Q: What is the target, and where is its site?

A: It is an Acinetobacter protein of the thioredoxin family, possibly a single domain. The site spans Trp35 to Pro38, Ile65 to Ala72, Ile77 to Pro81, and Ala96 to Glu98, with Leu9 nearby.

Q: The target sequence is: MSEITVLTLDNFSSAIRGEDHLDEQIAIIFFSASWCQPCKNMKLVFQKAVENMSGSKVNFGIVDIAQSPNLAQQYGIKSVPSIAIFKASELVKVIAGETTFSHLMDEFKQVFNEVR

The starting binder, a nanobody numbered sequentially along its chain, is: QVQLQESGGGLVQPGGSLRLSCAASGSIGRIALMGWYRQTPGNQRELVATISSGGITDYADSLKGRFTISRENAENTVYLQMNSLKPEDTAIYYCKYYIYRTPRIIDFYWGQGTQVTVSS

Here is the predicted structure of the unmutated complex.
Amino acid sequence: MSEITVLTLDNFSSAIRGEDHLDEQIAIIFFSASWCQPCKNMKLVFQKAVENMSGSKVNFGIVDIAQSPNLAQQYGIKSVPSIAIFKASELVKVIAGETTFSHLMDEFKQVFNEVR
Amino acid sequence: QVQLQESGGGLVQPGGSLRLSCAASGSIGRIALMGWYRQTPGNQRELVATISSGGITDYADSLKGRFTISRENAENTVYLQMNSLKPEDTAIYYCKYYIYRTPRIIDFYWGQGTQVTVSS
């Protein structure tokens, strides 16, 4: 089972950087809030997507914007729910708003194909 | 679109009280949550308190009931009553509103900040 790491300022940089900065680490980070109803719906979609990527070298994370408000601001995340995709520590895509499992998987596949 | 402006800050002696307010202007959709954050020099913004549209409040543990968040239902206004102020409460206080753009997207808006200074 793939793990979704709870991210704060303490571990966010490591999650998006990966090992040996020269690698093209992909990190997919869900920005959420516990009080946010569309976030609750999107969490189920995100978890299902992560399970379907079991064995991938992708770092999956979740940020609670109530506990870590500075992370959203630091990376220009202005809404929830949001999925932020990083390649080699660089933000390359933000998927804003609640969406479907199939749409989310299509977006992930595009990012993987562009690595090649 | 949405602009937030804090007021009520200023200089106060230790043990004193201040009441901050935050007013929203512009095209204001359905508000999901309103809150207050504060920031000291060299540090990150930290949560002070939030209040939902239904009036449910949440506070940072360290404030120990000295601060009370409230809202005015008809005016899209949030308040922070700060009592028994200490020098450690000196900070820039920011309001933050979370407003539905659609049922599936909630946007964040920050105020400009108001300085609170607690010193003799």

How do they meet?

A: Mainly through the binder's CDR3 loop, whose backbone hydrogen-bonds to the target's Lys78, Val80 and Glu98. All structures and binding effects here, however plausible, are computed rather than measured.

Q: Do serine in place of Lys96 and leucine in place of Tyr98, both in CDR3, give the target a stronger partner?

A: No, a far weaker one is predicted. Tyr98 lies against the target's Trp35 and Ile65, while leucine reaches only Trp35, perhaps lacking the ring's breadth. Serine loses a faint touch on the target's Pro69, and the binder's Gln44 lets go of the target's Asn70.

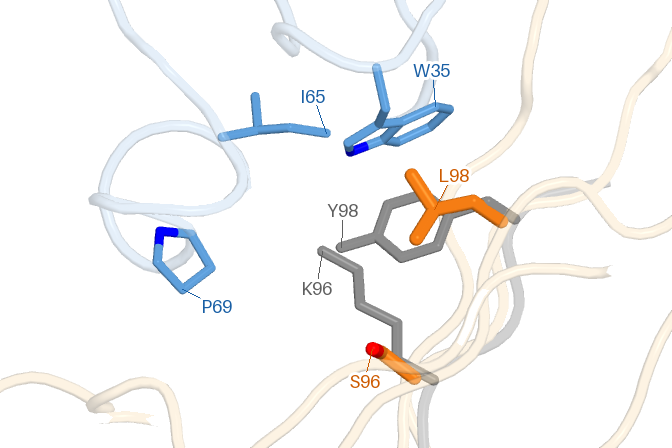
Leucine in place of Tyr98 and serine in place of Lys96, with old side chains gray, new ones orange, and target Trp35, Ile65 and Pro69 blue. Only one of the repeated predictions is pictured each time, with dashes for its possible hydrogen bonds; some don't hold up in repeat predictions, and the text doesn't count them.

Q: With asparagine in place of Leu33, glycine in place of Arg104 and tryptophan in place of Phe108, is binding tighter or looser?

A: Tighter, as modelled, and this mutant becomes the current lead. Tryptophan loses the backbone hydrogen bond to the target's Lys78 but adds Ala72 and Ile77 to its contacts, so the larger ring may fill this greasy patch better. Glycine keeps the backbone bond to the target's Glu98, and asparagine, in CDR1, still meets Trp35. The binder's Tyr37 gains a hydrogen bond to the target's Ala66 backbone.

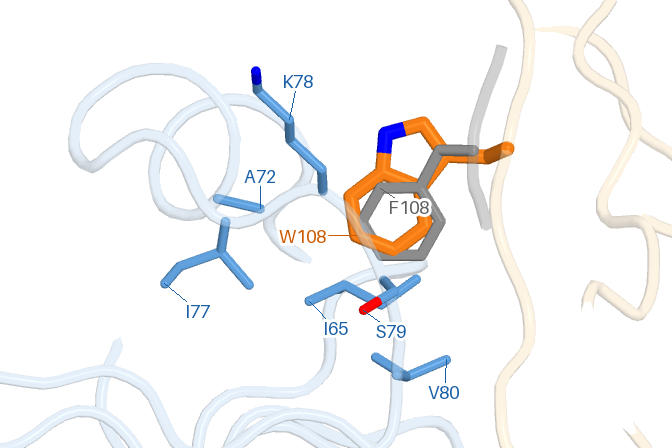
Tryptophan in place of Phe108, beside target Ile65, Ala72 and Ile77 to Val80.

Q: True or false: threonine in place of Arg101 with asparagine in place of Ile106 would outperform the current lead.

A: False, it is predicted to fall far short, with no reliable binding arrangement. Arg101 only grazes the target's Ser79, whereas Ile106 nestles against Cys36, Pro38 and Val80. A polar amide probably suits that nonpolar spot poorly.

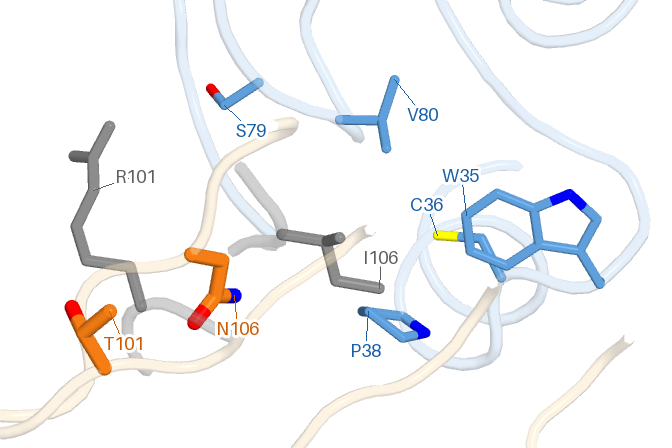
Asparagine in place of Ile106 and threonine in place of Arg101, overlaid on the earlier pose near target Cys36, Pro38, Ser79 and Val80.

Q: Any benefit from aspartate in place of Ile56 and leucine in place of Ile105?

A: Yes, a predicted benefit, and both carry forward into the current lead. Ile105 touches only the target's Gly97; leucine, branching farther from the backbone, also reaches Ser79 and Ala96. That plausibly explains the gain, since position 56, in CDR2, makes no lasting contact either way.

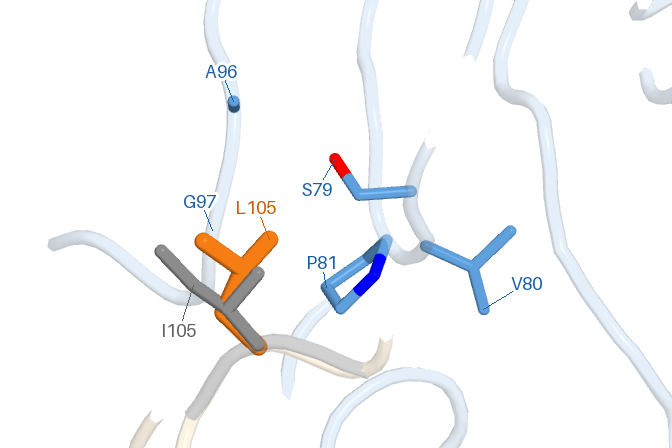
Leucine in place of Ile105, beside target Ser79, Ala96 and Gly97.

Q: Is affinity gained or lost with aspartate in place of Tyr100, leucine in place of Ile106 and phenylalanine in place of Trp108?

A: Much is lost, by prediction. Aspartate gives up tyrosine's contact with the target's Pro38. Leucine picks up Trp35 but no longer presses against Pro38 or Val80, and phenylalanine also leaves Val80, though it restores the Lys78 backbone bond. Uncovering those nonpolar target residues is a likely cost.

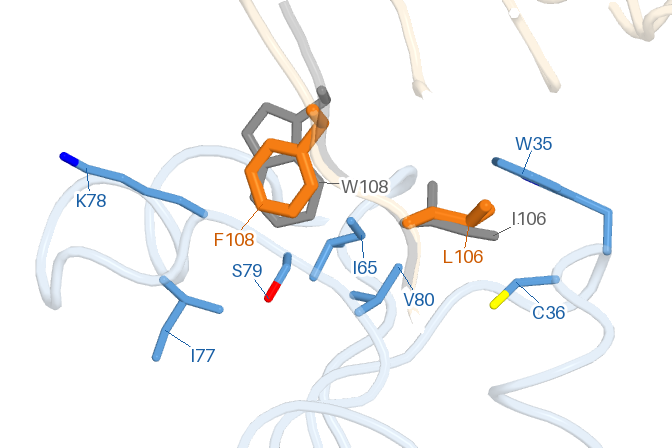
Phenylalanine in place of Trp108 and leucine in place of Ile106, near target Trp35, Cys36, Ile65 and Val80.

Q: Does the binder attach better with methionine in place of Tyr100, phenylalanine in place of Leu105 and threonine in place of Ile106?

A: No, it is expected to attach far less well. Methionine loses the target's Pro38, and phenylalanine loses Ser79. Threonine, smaller and more polar than isoleucine, meets the target's Trp35 and Val80 but not Cys36 or Pro38. Again, both holds on that proline disappear.

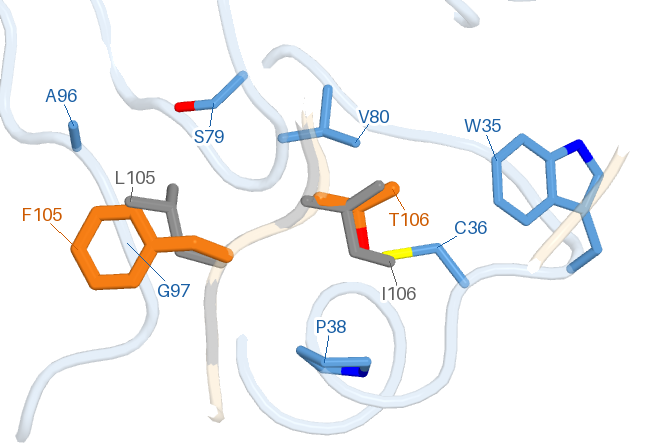
Threonine in place of Ile106 and phenylalanine in place of Leu105, near target Cys36, Pro38, Ser79 and Val80.

Q: Do methionine in place of Asp58, methionine in place of Leu105 and tyrosine in place of Trp108 make a stronger partner?

A: No, a much weaker one is predicted, without a dependable pose. Asp58, in CDR2, only brushes the target's Gln67, while Trp108 covers a broad patch that a smaller, hydroxyl-bearing ring may fit badly. The three effects cannot be separated.

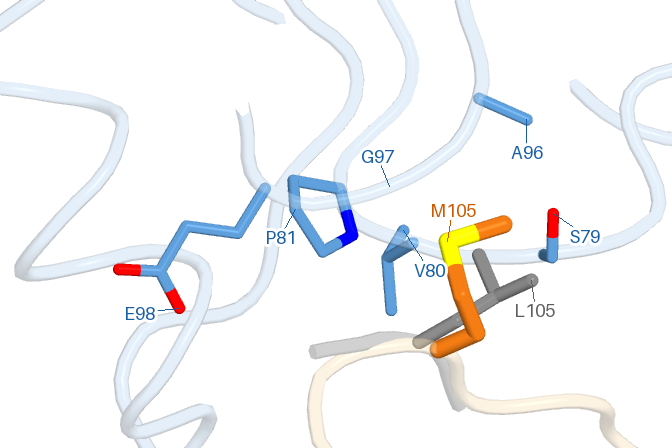
Methionine in place of Leu105, overlaid on the earlier pose near target Ser79, Ala96 and Gly97.

Q: Tighter or looser with valine in place of Gly104, lysine in place of Ile106 and glutamine in place of Trp108?

A: Far looser in the prediction, which finds no convincing placement. Two hydrophobic anchors around the target's Val80 become charged or polar, and such groups are costly to bury. Valine may also constrain the backbone that bonds to the target's Glu98.

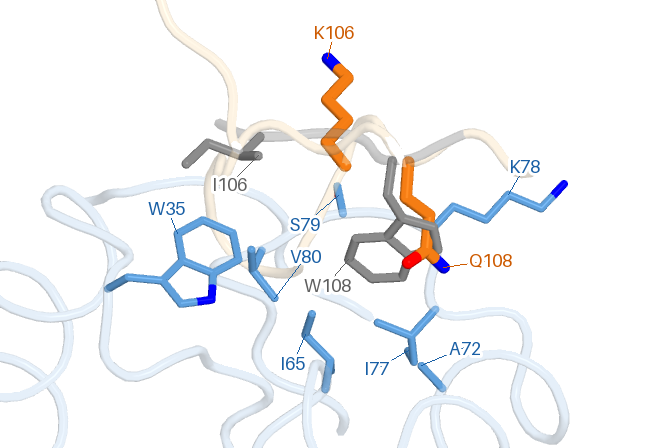
Glutamine in place of Trp108 and lysine in place of Ile106, overlaid on the earlier pose near target Trp35, Ile65 and Val80.

Q: True or false: phenylalanine in place of Tyr98, serine in place of Gly104 and phenylalanine in place of Trp108 would beat the current lead.

A: False, the mutant is predicted to do far worse. Both rings keep their target neighbours, and serine adds contact with the target's Glu98. The binder's Tyr37 loses its bond to the target's Ala66, but the contacts hardly explain so large a drop.

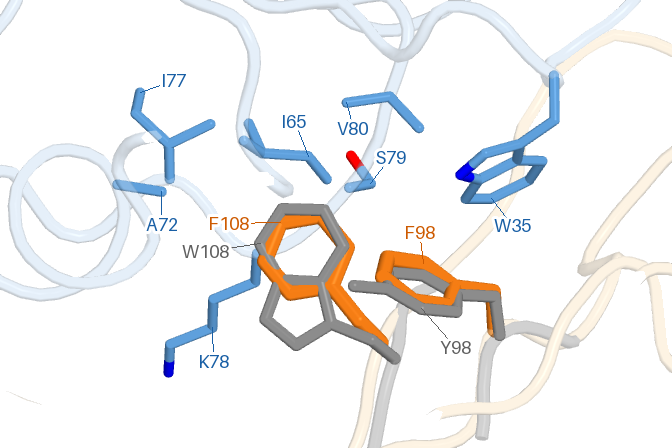
Phenylalanine in place of both Trp108 and Tyr98, near target Trp35, Ile65 and Ile77 to Val80.

Q: Any benefit from threonine in place of Asp58, phenylalanine in place of Leu105 and asparagine in place of Ile106?

A: None; they are a large predicted liability, leaving the pose uncertain. Asparagine again puts a polar group where isoleucine meets the target's Cys36, Pro38 and Val80, which makes it a suspect, though never tested alone.

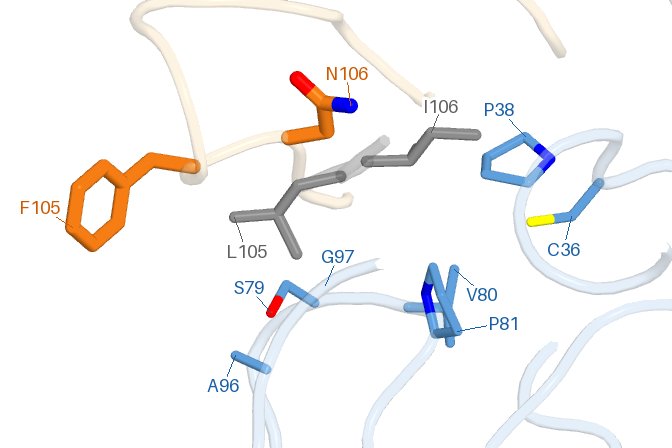
Phenylalanine in place of Leu105 and asparagine in place of Ile106, overlaid on the earlier pose near target Pro38, Val80 and Gly97.

Q: Do leucine in place of Ile106 and phenylalanine in place of Trp108 gain or lose affinity?

A: They lose a great deal of predicted affinity, even with Tyr100 intact. Leucine trades the target's Pro38 for Trp35. Phenylalanine regains the backbone bond to the target's Lys78 but loses Ala72 and Val80. Shape seems to matter here as well as hydrophobicity.

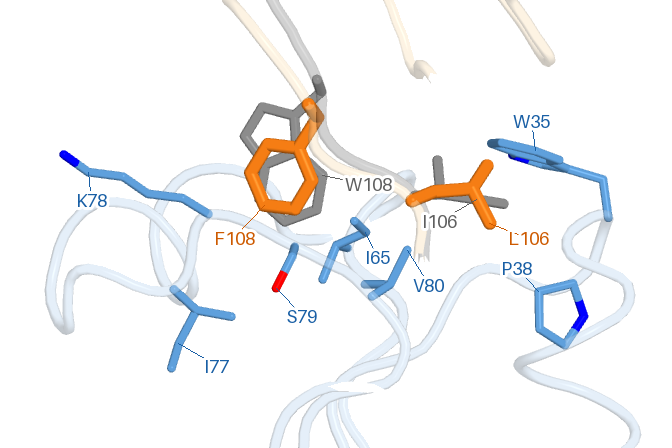
Phenylalanine in place of Trp108 and leucine in place of Ile106, near target Trp35, Pro38, Ile65 and Val80.

Q: Is attachment better with arginine in place of Tyr98, proline in place of Tyr100 and asparagine in place of Arg101?

A: No, it is modelled as far poorer, with no trustworthy pose. Arg101 has no stable contact to lose, but the tyrosines cover the target's Trp35, Ile65 and Pro38. Removing both rings probably strips that cover, and proline may distort the loop.

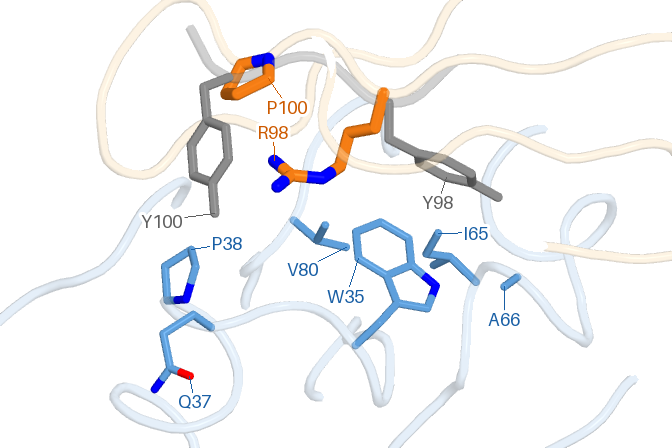
Arginine in place of Tyr98 and proline in place of Tyr100, overlaid on the earlier pose near target Trp35, Pro38 and Ile65.

Q: Do lysine in place of Asn33, aspartate in place of Lys96 and leucine in place of Pro103 make a stronger partner?

A: No, a roughly equivalent one is predicted, so the current lead stays. Lys33 still meets the target's Trp35, aspartate loses only glancing contacts, and position 103 still skims the target's Pro38. Gains and losses elsewhere appear to cancel.

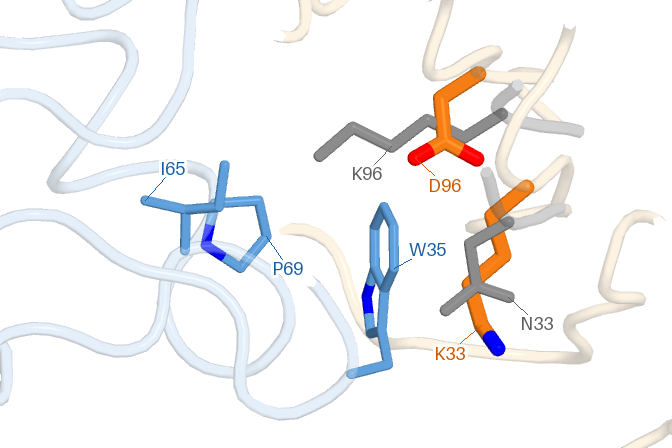
Lysine in place of Asn33 and aspartate in place of Lys96, near target Trp35, Ile65 and Pro69.

Q: Tighter or looser with tyrosine in place of Asn33, phenylalanine in place of Tyr98 and asparagine in place of Gly104?

A: Much looser, as computed. Both rings meet the target's Trp35, and asparagine keeps the backbone bond to Glu98 while adding contact there. The contacts leave this loss unexplained.

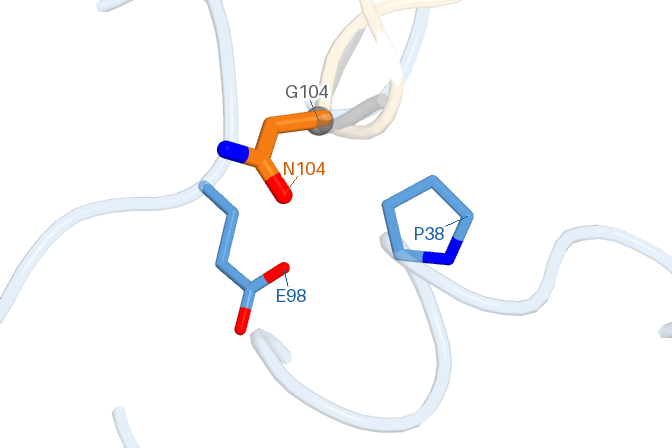
Asparagine in place of Gly104, near target Pro38 and Glu98.

Q: True or false: valine in place of Asn33 and phenylalanine in place of both Tyr98 and Trp108 would outperform the current lead.

A: False, it is predicted to underperform. All three keep their target neighbours, but the binder's Tyr37 loses its bond to the target's Ala66, and Ile106 shifts its packing from the target's Val80 to Trp35. Every mutant with Phe98 fares worse, hinting that tyrosine's hydroxyl matters, although other replacements always accompany it.

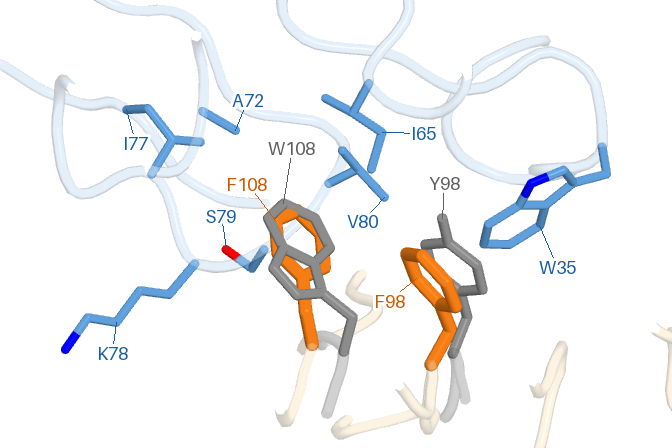
Phenylalanine in place of both Trp108 and Tyr98, beside target Trp35, Ile65, Ala72 and Val80.

Q: Any benefit from serine in place of Asn33, aspartate in place of Gly54 and methionine in place of Leu105?

A: Yes, a predicted benefit, making this the current lead. Methionine keeps the target's Ser79, Ala96 and Gly97, so it seems tolerated despite the earlier mutant that carried it. Asp54 makes no lasting contact. Serine still meets the target's Trp35, and its smallness may let the binder's Ser52 and Ile106 reach that ring too. The binder's Asp58 now hydrogen-bonds to the target's Gln67.

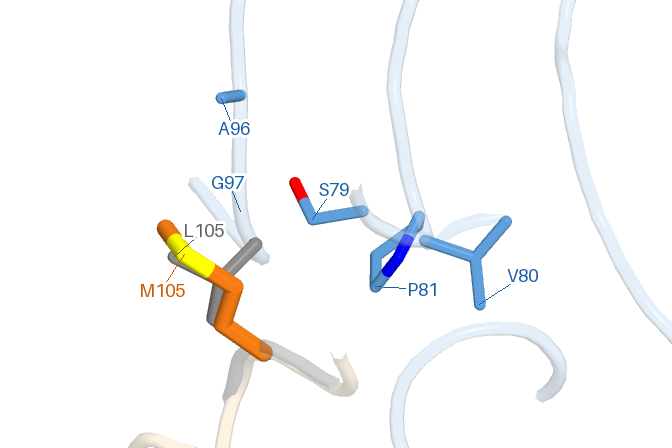
Methionine in place of Leu105, beside target Ser79, Ala96 and Gly97.

Q: Which design is best overall?

A: That mutant, predicted to bind far better than the start, with a confidently modelled interface. It carries Ser33, Asp54, Asp56, Gly104, Met105 and Trp108.

Its sequence is: QVQLQESGGGLVQPGGSLRLSCAASGSIGRIASMGWYRQTPGNQRELVATISSDGDTDYADSLKGRFTISRENAENTVYLQMNSLKPEDTAIYYCKYYIYRTPGMIDWYWGQGTQVTVSS

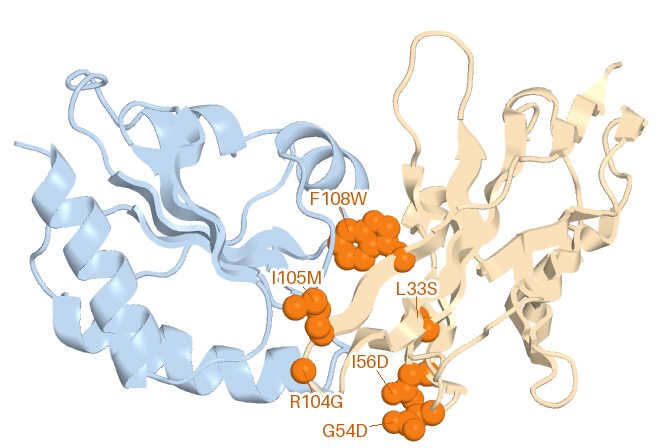
The final complex, target pale blue and binder pale orange, with side chains that differ from the start as orange spheres.

Q: What does this target want from a binder?

A: The predictions favor a CDR3 that pairs its backbone with the target's Val80 and Glu98 and covers the nonpolar surface nearby. That means tryptophan at binder position 108 over the target's Ile65 and Ile77 to Val80, isoleucine at 106 against Cys36 and Pro38, and tyrosines at 98 and 100 on Trp35 and Pro38. Leucine or methionine suits 105, glycine suits 104, and serine fits at 33. The binder's Tyr37, Gln44 and Asp58 add hydrogen bonds to the target's Ala66, Asn70 and Gln67.

The predictions disfavor polar or charged residues at 106, smaller side chains at 108, and losing either tyrosine, even to a similar residue. Because replacements always come in groups, each single preference remains an inference.